# Reviewing a minibinder against a Pseudomonas DUF2383 protein

The binder covers a mostly helical surface of the DUF2383 domain-containing protein from Pseudomonas, with a polar patch near the target's N-terminus beside a more hydrophobic stretch. All structures and effects on binding here are computed, and none has been tested experimentally.

Target sequence: MNDKTHTLNELIEITRDGERFYRHALGEVKSPELRQVFEEMAQVKNAVIQALAVKVAAGDEHPAQGGTLSGRLREAYADARAGLASDKDATYIVQLEATEDRILAAYEDALKEADADVQALLGIELPKIRACHARMSALKKSLA

Starting design, a 63-residue minibinder: MSEKRRRFLALILQAIRDYRERTRQAREFARNSGDPARTRRIFRRLRNYRRLILEYIREFRAQ

Predicted complex (target, then binder):
Amino acid sequence: MNDKTHTLNELIEITRDGERFYRHALGEVKSPELRQVFEEMAQVKNAVIQALAVKVAAGDEHPAQGGTLSGRLREAYADARAGLASDKDATYIVQLEATEDRILAAYEDALKEADADVQALLGIELPKIRACHARMSALKKSLA
Amino acid sequence: MSEKRRRFLALILQAIRDYRERTRQAREFARNSGDPARTRRIFRRLRNYRRLILEYIREFRAQ
């Protein structure tokens, strides 16, 4: 597996962590409006994953099929916090915003070291990641 | 011990067990594979996981 494929697969894995976390949280939160937001976020993550997977497959490599061990721990931590919190929905918003911070940082780091081919792909996909981050950052700020 | 502390402790203990098991598996892979680049990536991911465990301990203690 070459460095380009490794980079893209790491992005797929951390983005899949995000998609899975949103789908998990969607089943846990009480607000119907919040469930709609989380579903939309999961759909964006899935679309980005598919775009990256197409690029990996075009290079005759196998796209990553899973997430990370850290992603599973983040979900479990969020559930533990929500189970003892007075505001369950706020707990998931905070934890998902932190996940968006990590996802955005991973994409920005990958861009710093990307060749022209990966830069072009990330030029298309990174604005979607930035928008997800901005939306969740605004939602977290609204909790104050 | 409060229920919140018991649940957090159980989570952390499980995460530590997972970390130790995955580290044991990673060491076995490193002995058998002859692929030092993949070995470095596996251990980097384990260090990131350990860092997350420590972060959650700090967040819990700050409350």

The polar patch comprises target H6, E10 and E13, and faces the binder's second helix. The hydrophobic stretch runs from target L69 to L84 and meets both binder helices. Edited residues always belong to the binder, and the partners they touch belong to the target.

## Along the L69–L84 stretch

Candidate 1 combines K4E, Y49L and L52M. K4 rests on L84, Y49 on L69, S70 and L73, and L52 on S70, L73 and R74. The predicted consequence is greatly weakened binding. No reliable binding mode emerges, perhaps because neighboring side chains over L73 change shape together.

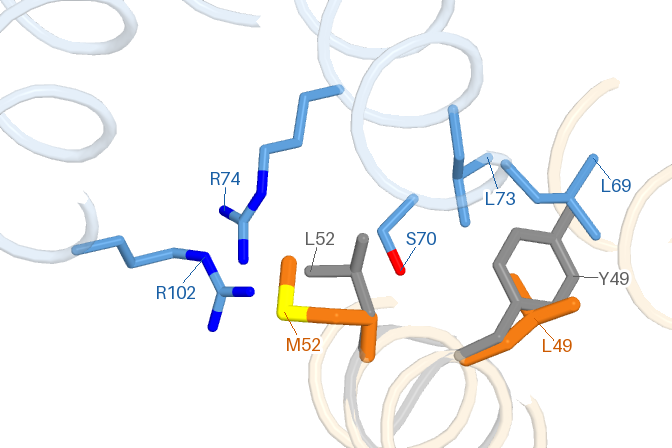
Y49L and L52M, laid onto the earlier pose near target L69, S70, L73 and R74, with old side chains gray, new ones orange and target residues blue. Dashes in these pictures mark polar contacts in a single prediction; some don't hold up in repeat predictions, and the text doesn't count them.

Candidate 2 makes R22Y, F60Y and Q63E. R22 lies against L69, near the like-charged R72; F60 has no stable partner, and Q63 grazes R81. Following these edits, the modeled complex is far less stable. Its placement is uncertain, and the old contacts offer little explanation.

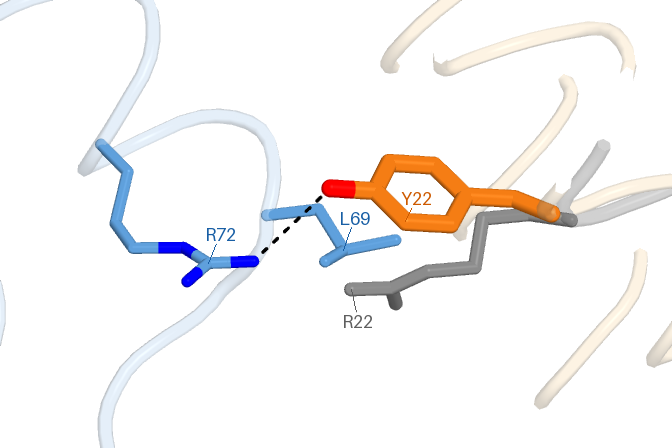
R22Y beside target L69 and R72.

Candidate 3 carries L11Y, R41N and Y56A. L11 touches L73, A76 and Y77, R41 hydrogen-bonds to H6, and Y56 covers L73, R74 and Y77. When these are introduced, the predicted complex is much weaker, with no dependable pose. Tyrosine may crowd position 11, while alanine removes a broad packing surface at 56.

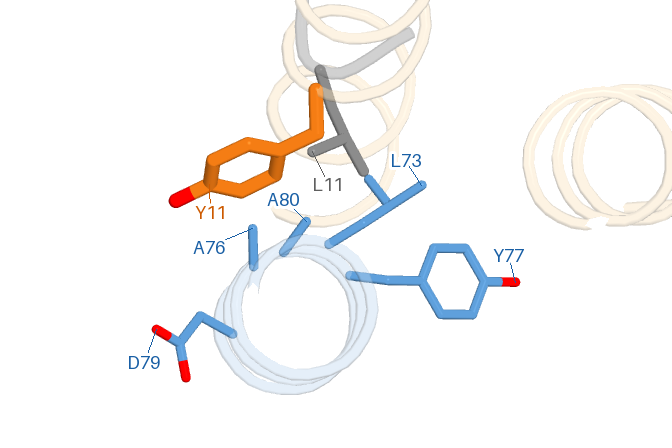
L11Y laid onto the earlier pose near target L73, A76 and Y77.

Candidate 4 brings L11I, A37G and Y49F. L11 and Y49 both reach L73, and A37 has no regular partner. If these edits are made, binding is likely to be better, and this becomes the running best. I11 settles on A76, G37 remains free, and F49 retains L69, S70 and L73. Binder R7 gains A80, and F8 gains A80 and R81. Shedding the hydroxyl at 49 plausibly suits the flanking leucines, though no edit is isolated.

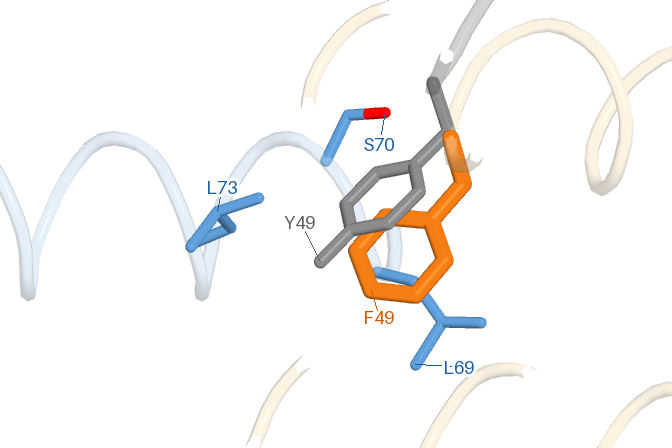
Y49F against target L69, S70 and L73.

Candidate 5 applies F8R, D18T, R38E and Y56A. F8 spans Y77, A80, R81 and L84, and Y56 sits on L73 and Y77; D18 and R38 lack consistent contacts. The expected consequence is a severe loss of binding. No trustworthy pose remains, possibly because both rings bracketing Y77 are gone.

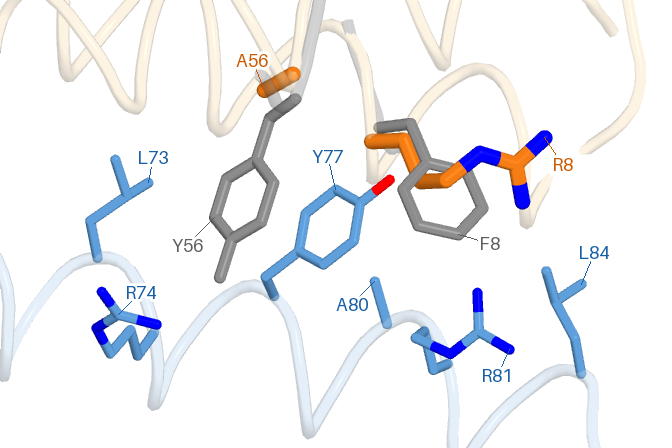
Y56A and F8R laid onto the earlier pose near target L73, Y77, A80 and R81.

Candidate 6 consists of R7V, N48L and Y56M. R7 leans on A80, N48 brushes S70, and Y56 covers L73 and Y77. After these edits, the computed complex is much less stable and has no well-defined arrangement. Flexible methionine may be a poor substitute for a flat ring, although the accompanying edits could contribute.

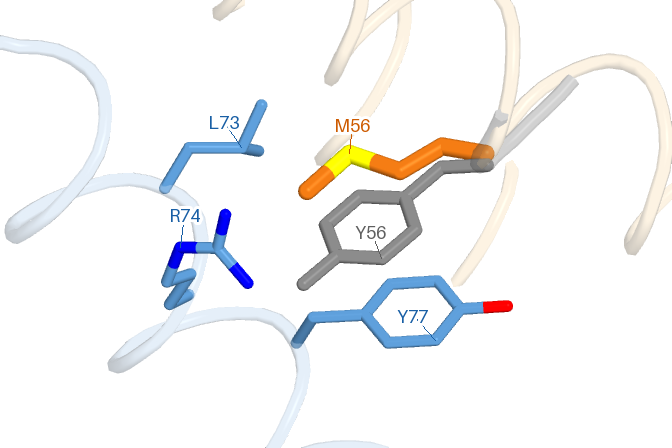
Y56M near target L73, R74 and Y77.

## The polar patch and the flanking contacts

Candidate 7 joins K4F, R22E and R45Q. K4 touches L84, R22 meets L69 near R72, and R45 forms a salt bridge with E10 in the running best. With these introduced, the predicted complex is tighter, and all three are carried forward. F4 spreads over A80, R81 and L84, E22 keeps L69, and Q45 hydrogen-bonds to E13. Binder R7 gains D79, F8 gives up A80 and R81, and D35 and R38 replace R41 in hydrogen-bonding to H6. Wider hydrophobic coverage and relief of repulsion from R72 may both help.

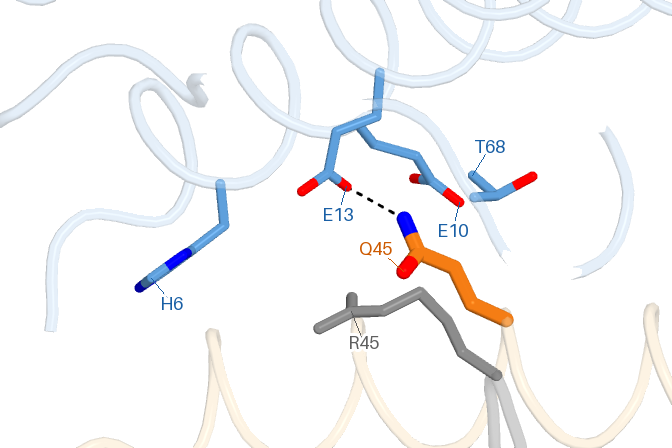
R45Q among target H6, E10 and E13.

Candidate 8 has E22K, F49W and E59K. E22 contacts L69, F49 covers L69, S70 and L73, and E59 hydrogen-bonds to Y77. With these made, binding is likely to be far poorer. K22 loses its partner, W49 retains only L69, K59 merely skims Y77, and binder R7 leaves D79. Tryptophan seems to fit less well, and the lysines may be unwelcome near target R72 and R81.

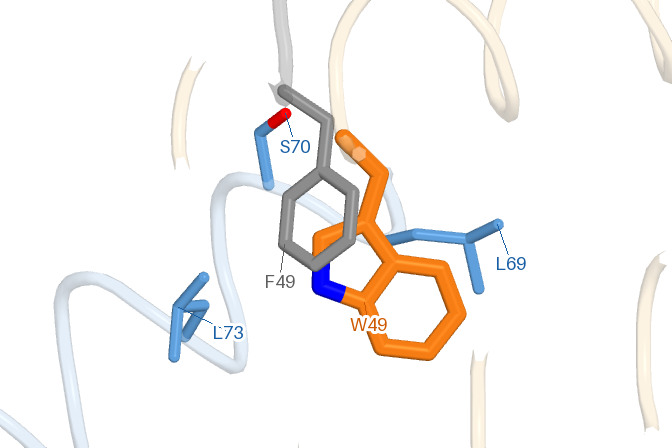
F49W beside target L69, S70 and L73.

Candidate 9 makes R7F, R44L and Q45L. R7 lies along D79 and A80, R44 pairs with E10, and Q45 bonds to E13. The modeled consequence is sharply weakened binding, without a convincing pose. Hydrophobic replacements cannot hydrogen-bond to these acidic residues, which may explain the loss.

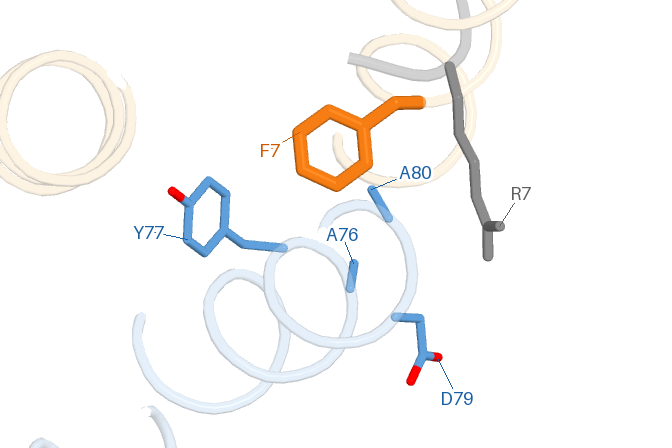
R7F near target D79 and A80.

Candidate 10 combines A15V, E22D and R38Q. A15 sits against L73, E22 against L69, and R38 against H6, with a backbone hydrogen bond. Following these edits, the predicted complex is far less stable. The binder finds no clear position; valine may crowd L73, and aspartate may be too short to reach L69.

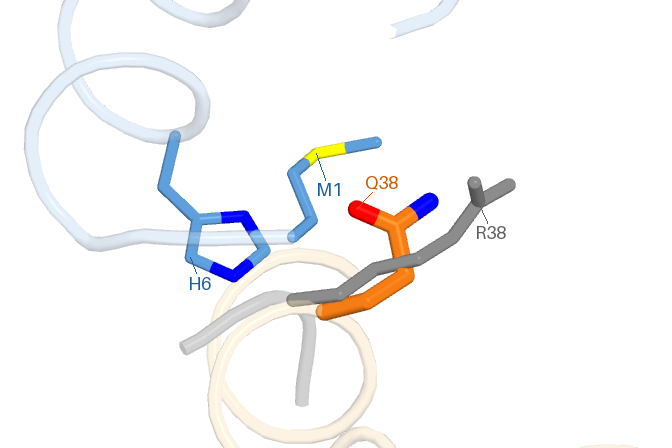
R38Q near target M1 and H6.

Candidate 11 carries D35E, R44L, L52H and I53Y. D35 hydrogen-bonds to H6, R44 bridges to E10, L52 contacts S70, L73 and R74, and I53 grazes L73. When these are introduced, the computed complex is much weaker. H52 keeps leucine's partners and adds a hydrogen bond to S70, while Y53 stays marginal. E35 only brushes M1, L44 loses E10, and binder R7–D79, A15–L73 and the R38–H6 hydrogen bond are lost. The new bond apparently cannot offset those losses.

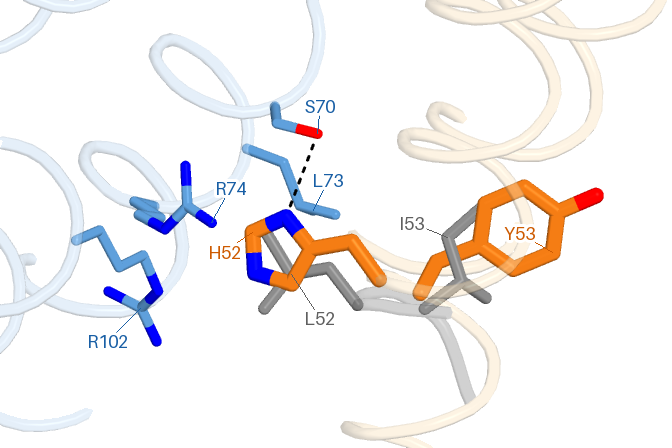
L52H and I53Y near target S70, L73 and R74.

Candidate 12 brings G37F, R41Y and Q63Y. G37 skims D3 and H6, R41 now touches E10 and forms a salt bridge with E13, and Q63 has no lasting contact. If these are made, binding is likely to be comparable, so candidate 7 remains the running best. F37 reaches D3, Y41 lies on E10 and hydrogen-bonds to E13, and Y63 grazes R81. Binder E59 gains packing on Y77 and a salt bridge with R81, but the R38–H6 and Q45–E13 hydrogen bonds disappear. Gains and losses seem to cancel.

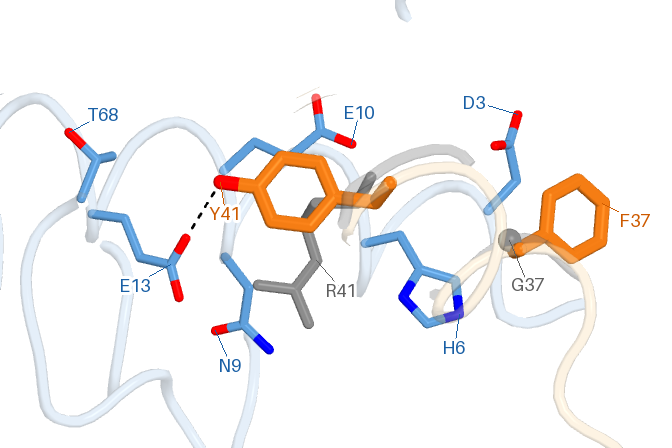
R41Y and G37F near target D3, H6, E10 and E13.

Candidate 13 applies F8L, Q14R, R41V and L54D. F8 rests on Y77 and R41 engages E10 and E13, while Q14 and L54 have no steady partners. The predicted consequence is strengthened binding, making this the running best. L8 keeps Y77, V41 keeps only E10, and R14 and D54 stay unengaged. Binder R7 leaves D79, while E59 packs against Y77 and pairs with R81. Those E59 gains also appear in candidate 12, so they do not explain the improvement alone.

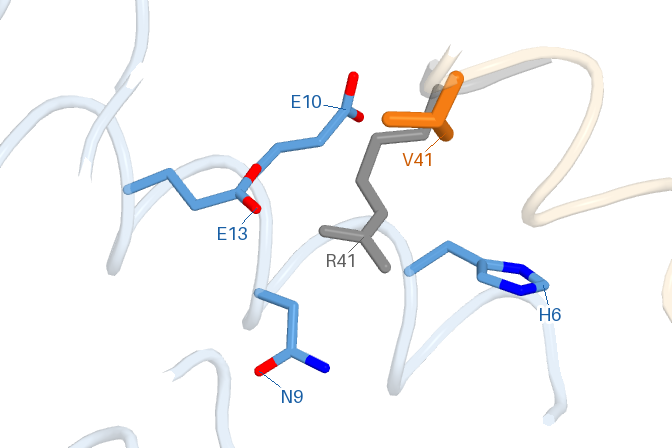
R41V near target H6, E10 and E13.

## Around A80 and L73

Candidate 14 makes F4E, E22W and V41R. F4 covers A80, R81 and L84, E22 touches L69, and V41 touches E10. After these edits, the modeled complex is less stable. E4 shifts to G83 and L84, W22 retains L69, and R41 adds bonds to H6 and E13. Binder L8 gains A80 and R81 and Q45 gains T68, but E59 loses its Y77 packing and R81 salt bridge. Losing those and the ring at 4 may outweigh the additions.

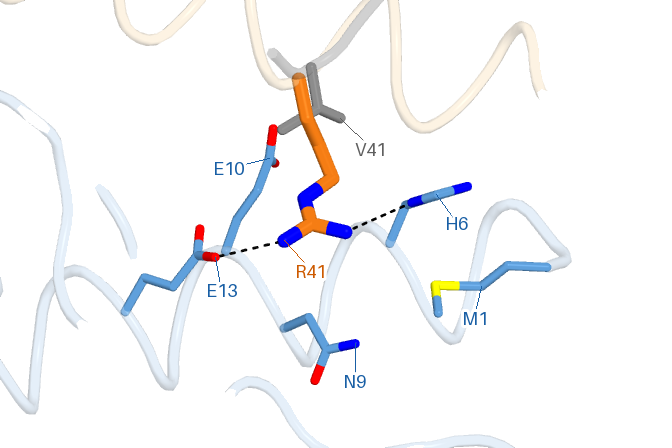
V41R among target H6, E10 and E13.

Candidate 15 consists of F4Y, R7K and F49W. F4 and R7 share A80, and F49 covers L69, S70 and L73. With these introduced, the predicted complex is weaker. Y4 preserves the ring's contacts, K7 hardly reaches A80, and W49 misses S70. Binder Q45 gains T68 and L69, including a hydrogen bond to the L69 backbone, while E22 leaves L69 and L52 leaves S70. As in candidate 8, tryptophan may be too bulky to seat well.

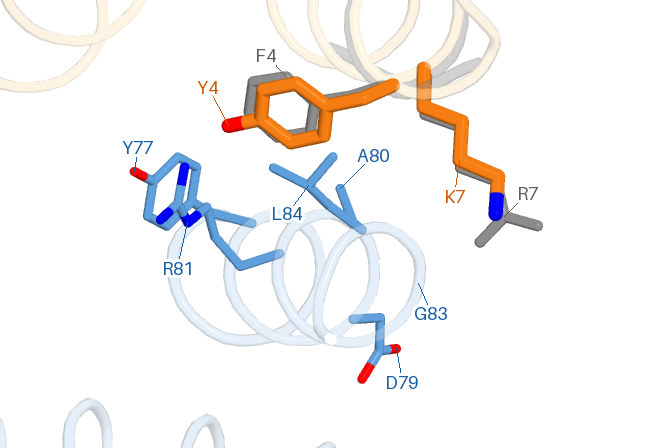
F4Y and R7K near target A80, R81 and L84.

Candidate 16 has I11G, L52Y and I53T. I11 sits on A76, L52 on S70, L73 and R74, and I53 at the fringe of L73. If these are made, binding is likely to be much poorer. No credible pose results; glycine removes packing and may loosen the helix, while tyrosine may overfill position 52.

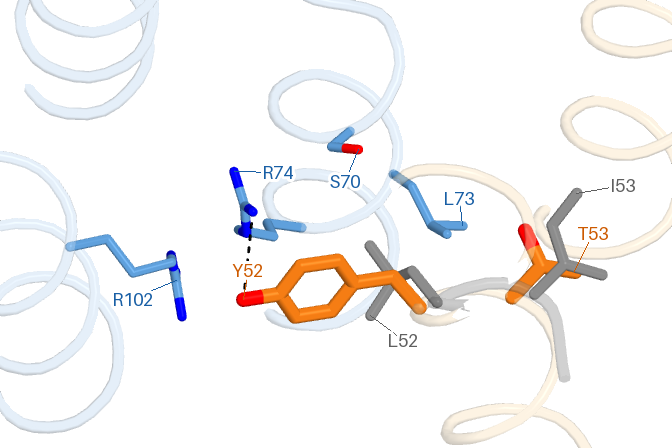
L52Y and I53T near target S70, L73 and R74.

Candidate 17 combines F4E, I11L, Q45A and L52F. F4 covers A80, R81 and L84, I11 meets A76, Q45 bonds to E13, and L52 contacts S70, L73 and R74. The expected consequence is greatly weakened binding, with the binder's position unresolved. Leucine at 11 is tolerated in the starting design, so suspicion falls more on the other edits.

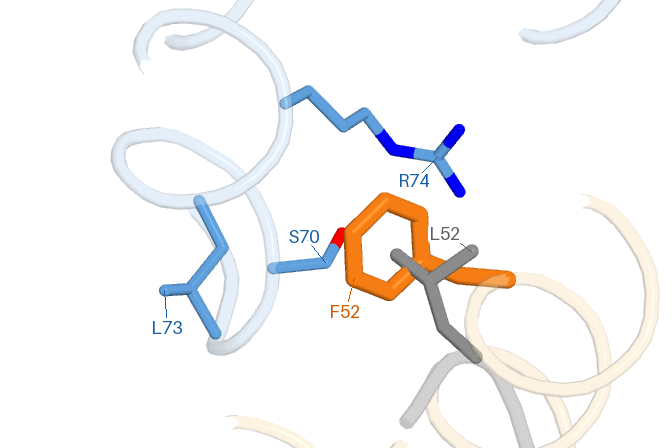
L52F near target S70, L73 and R74.

## The interface as a whole

Candidate 13 is the best overall, carrying the edits of candidates 4 and 7 along with its own. It has a confidently modeled interface and is predicted to bind far better than the starting design.

Final sequence: MSEFRRRLLAIILRAIRDYREETRQAREFARNSGDPGRTRVIFRQLRNFRRLIDEYIREFRAQ

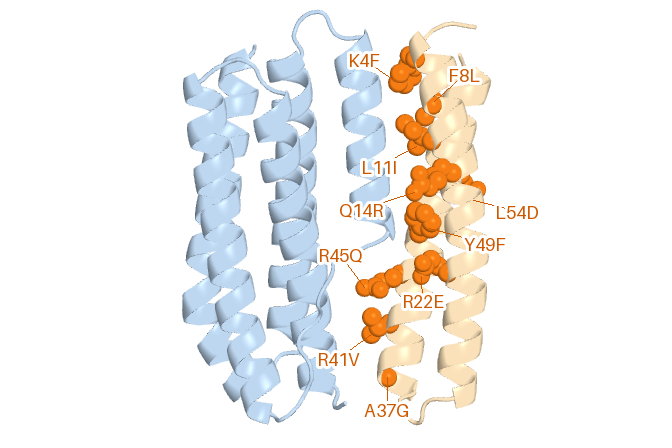
The final complex, with the target pale blue, the binder pale orange and side chains that differ from the start as orange spheres.

The predictions favor closely fitted hydrophobic side chains along target L69–L84, although grouped edits leave each preference tentative. Binder F49, L52, Y56 and the small A15 surround L73, with I11 on A76, L8 on Y77, and F4 and R7 over A80. Every candidate replacing L52 or Y56 is predicted to bind far worse.

Around that core, the models favor polar partners: binder D35 and R38 at H6, R44 at E10, Q45 at E13, and E59 at Y77 and R81. Glutamate suits position 22, near target R72, and a compact valine suffices at 41. They argue against tryptophan at 49, rings at 52, tyrosine or glycine at 11, glutamate at 4, lysine at 22 or 59, and hydrophobic replacements for R44 and Q45.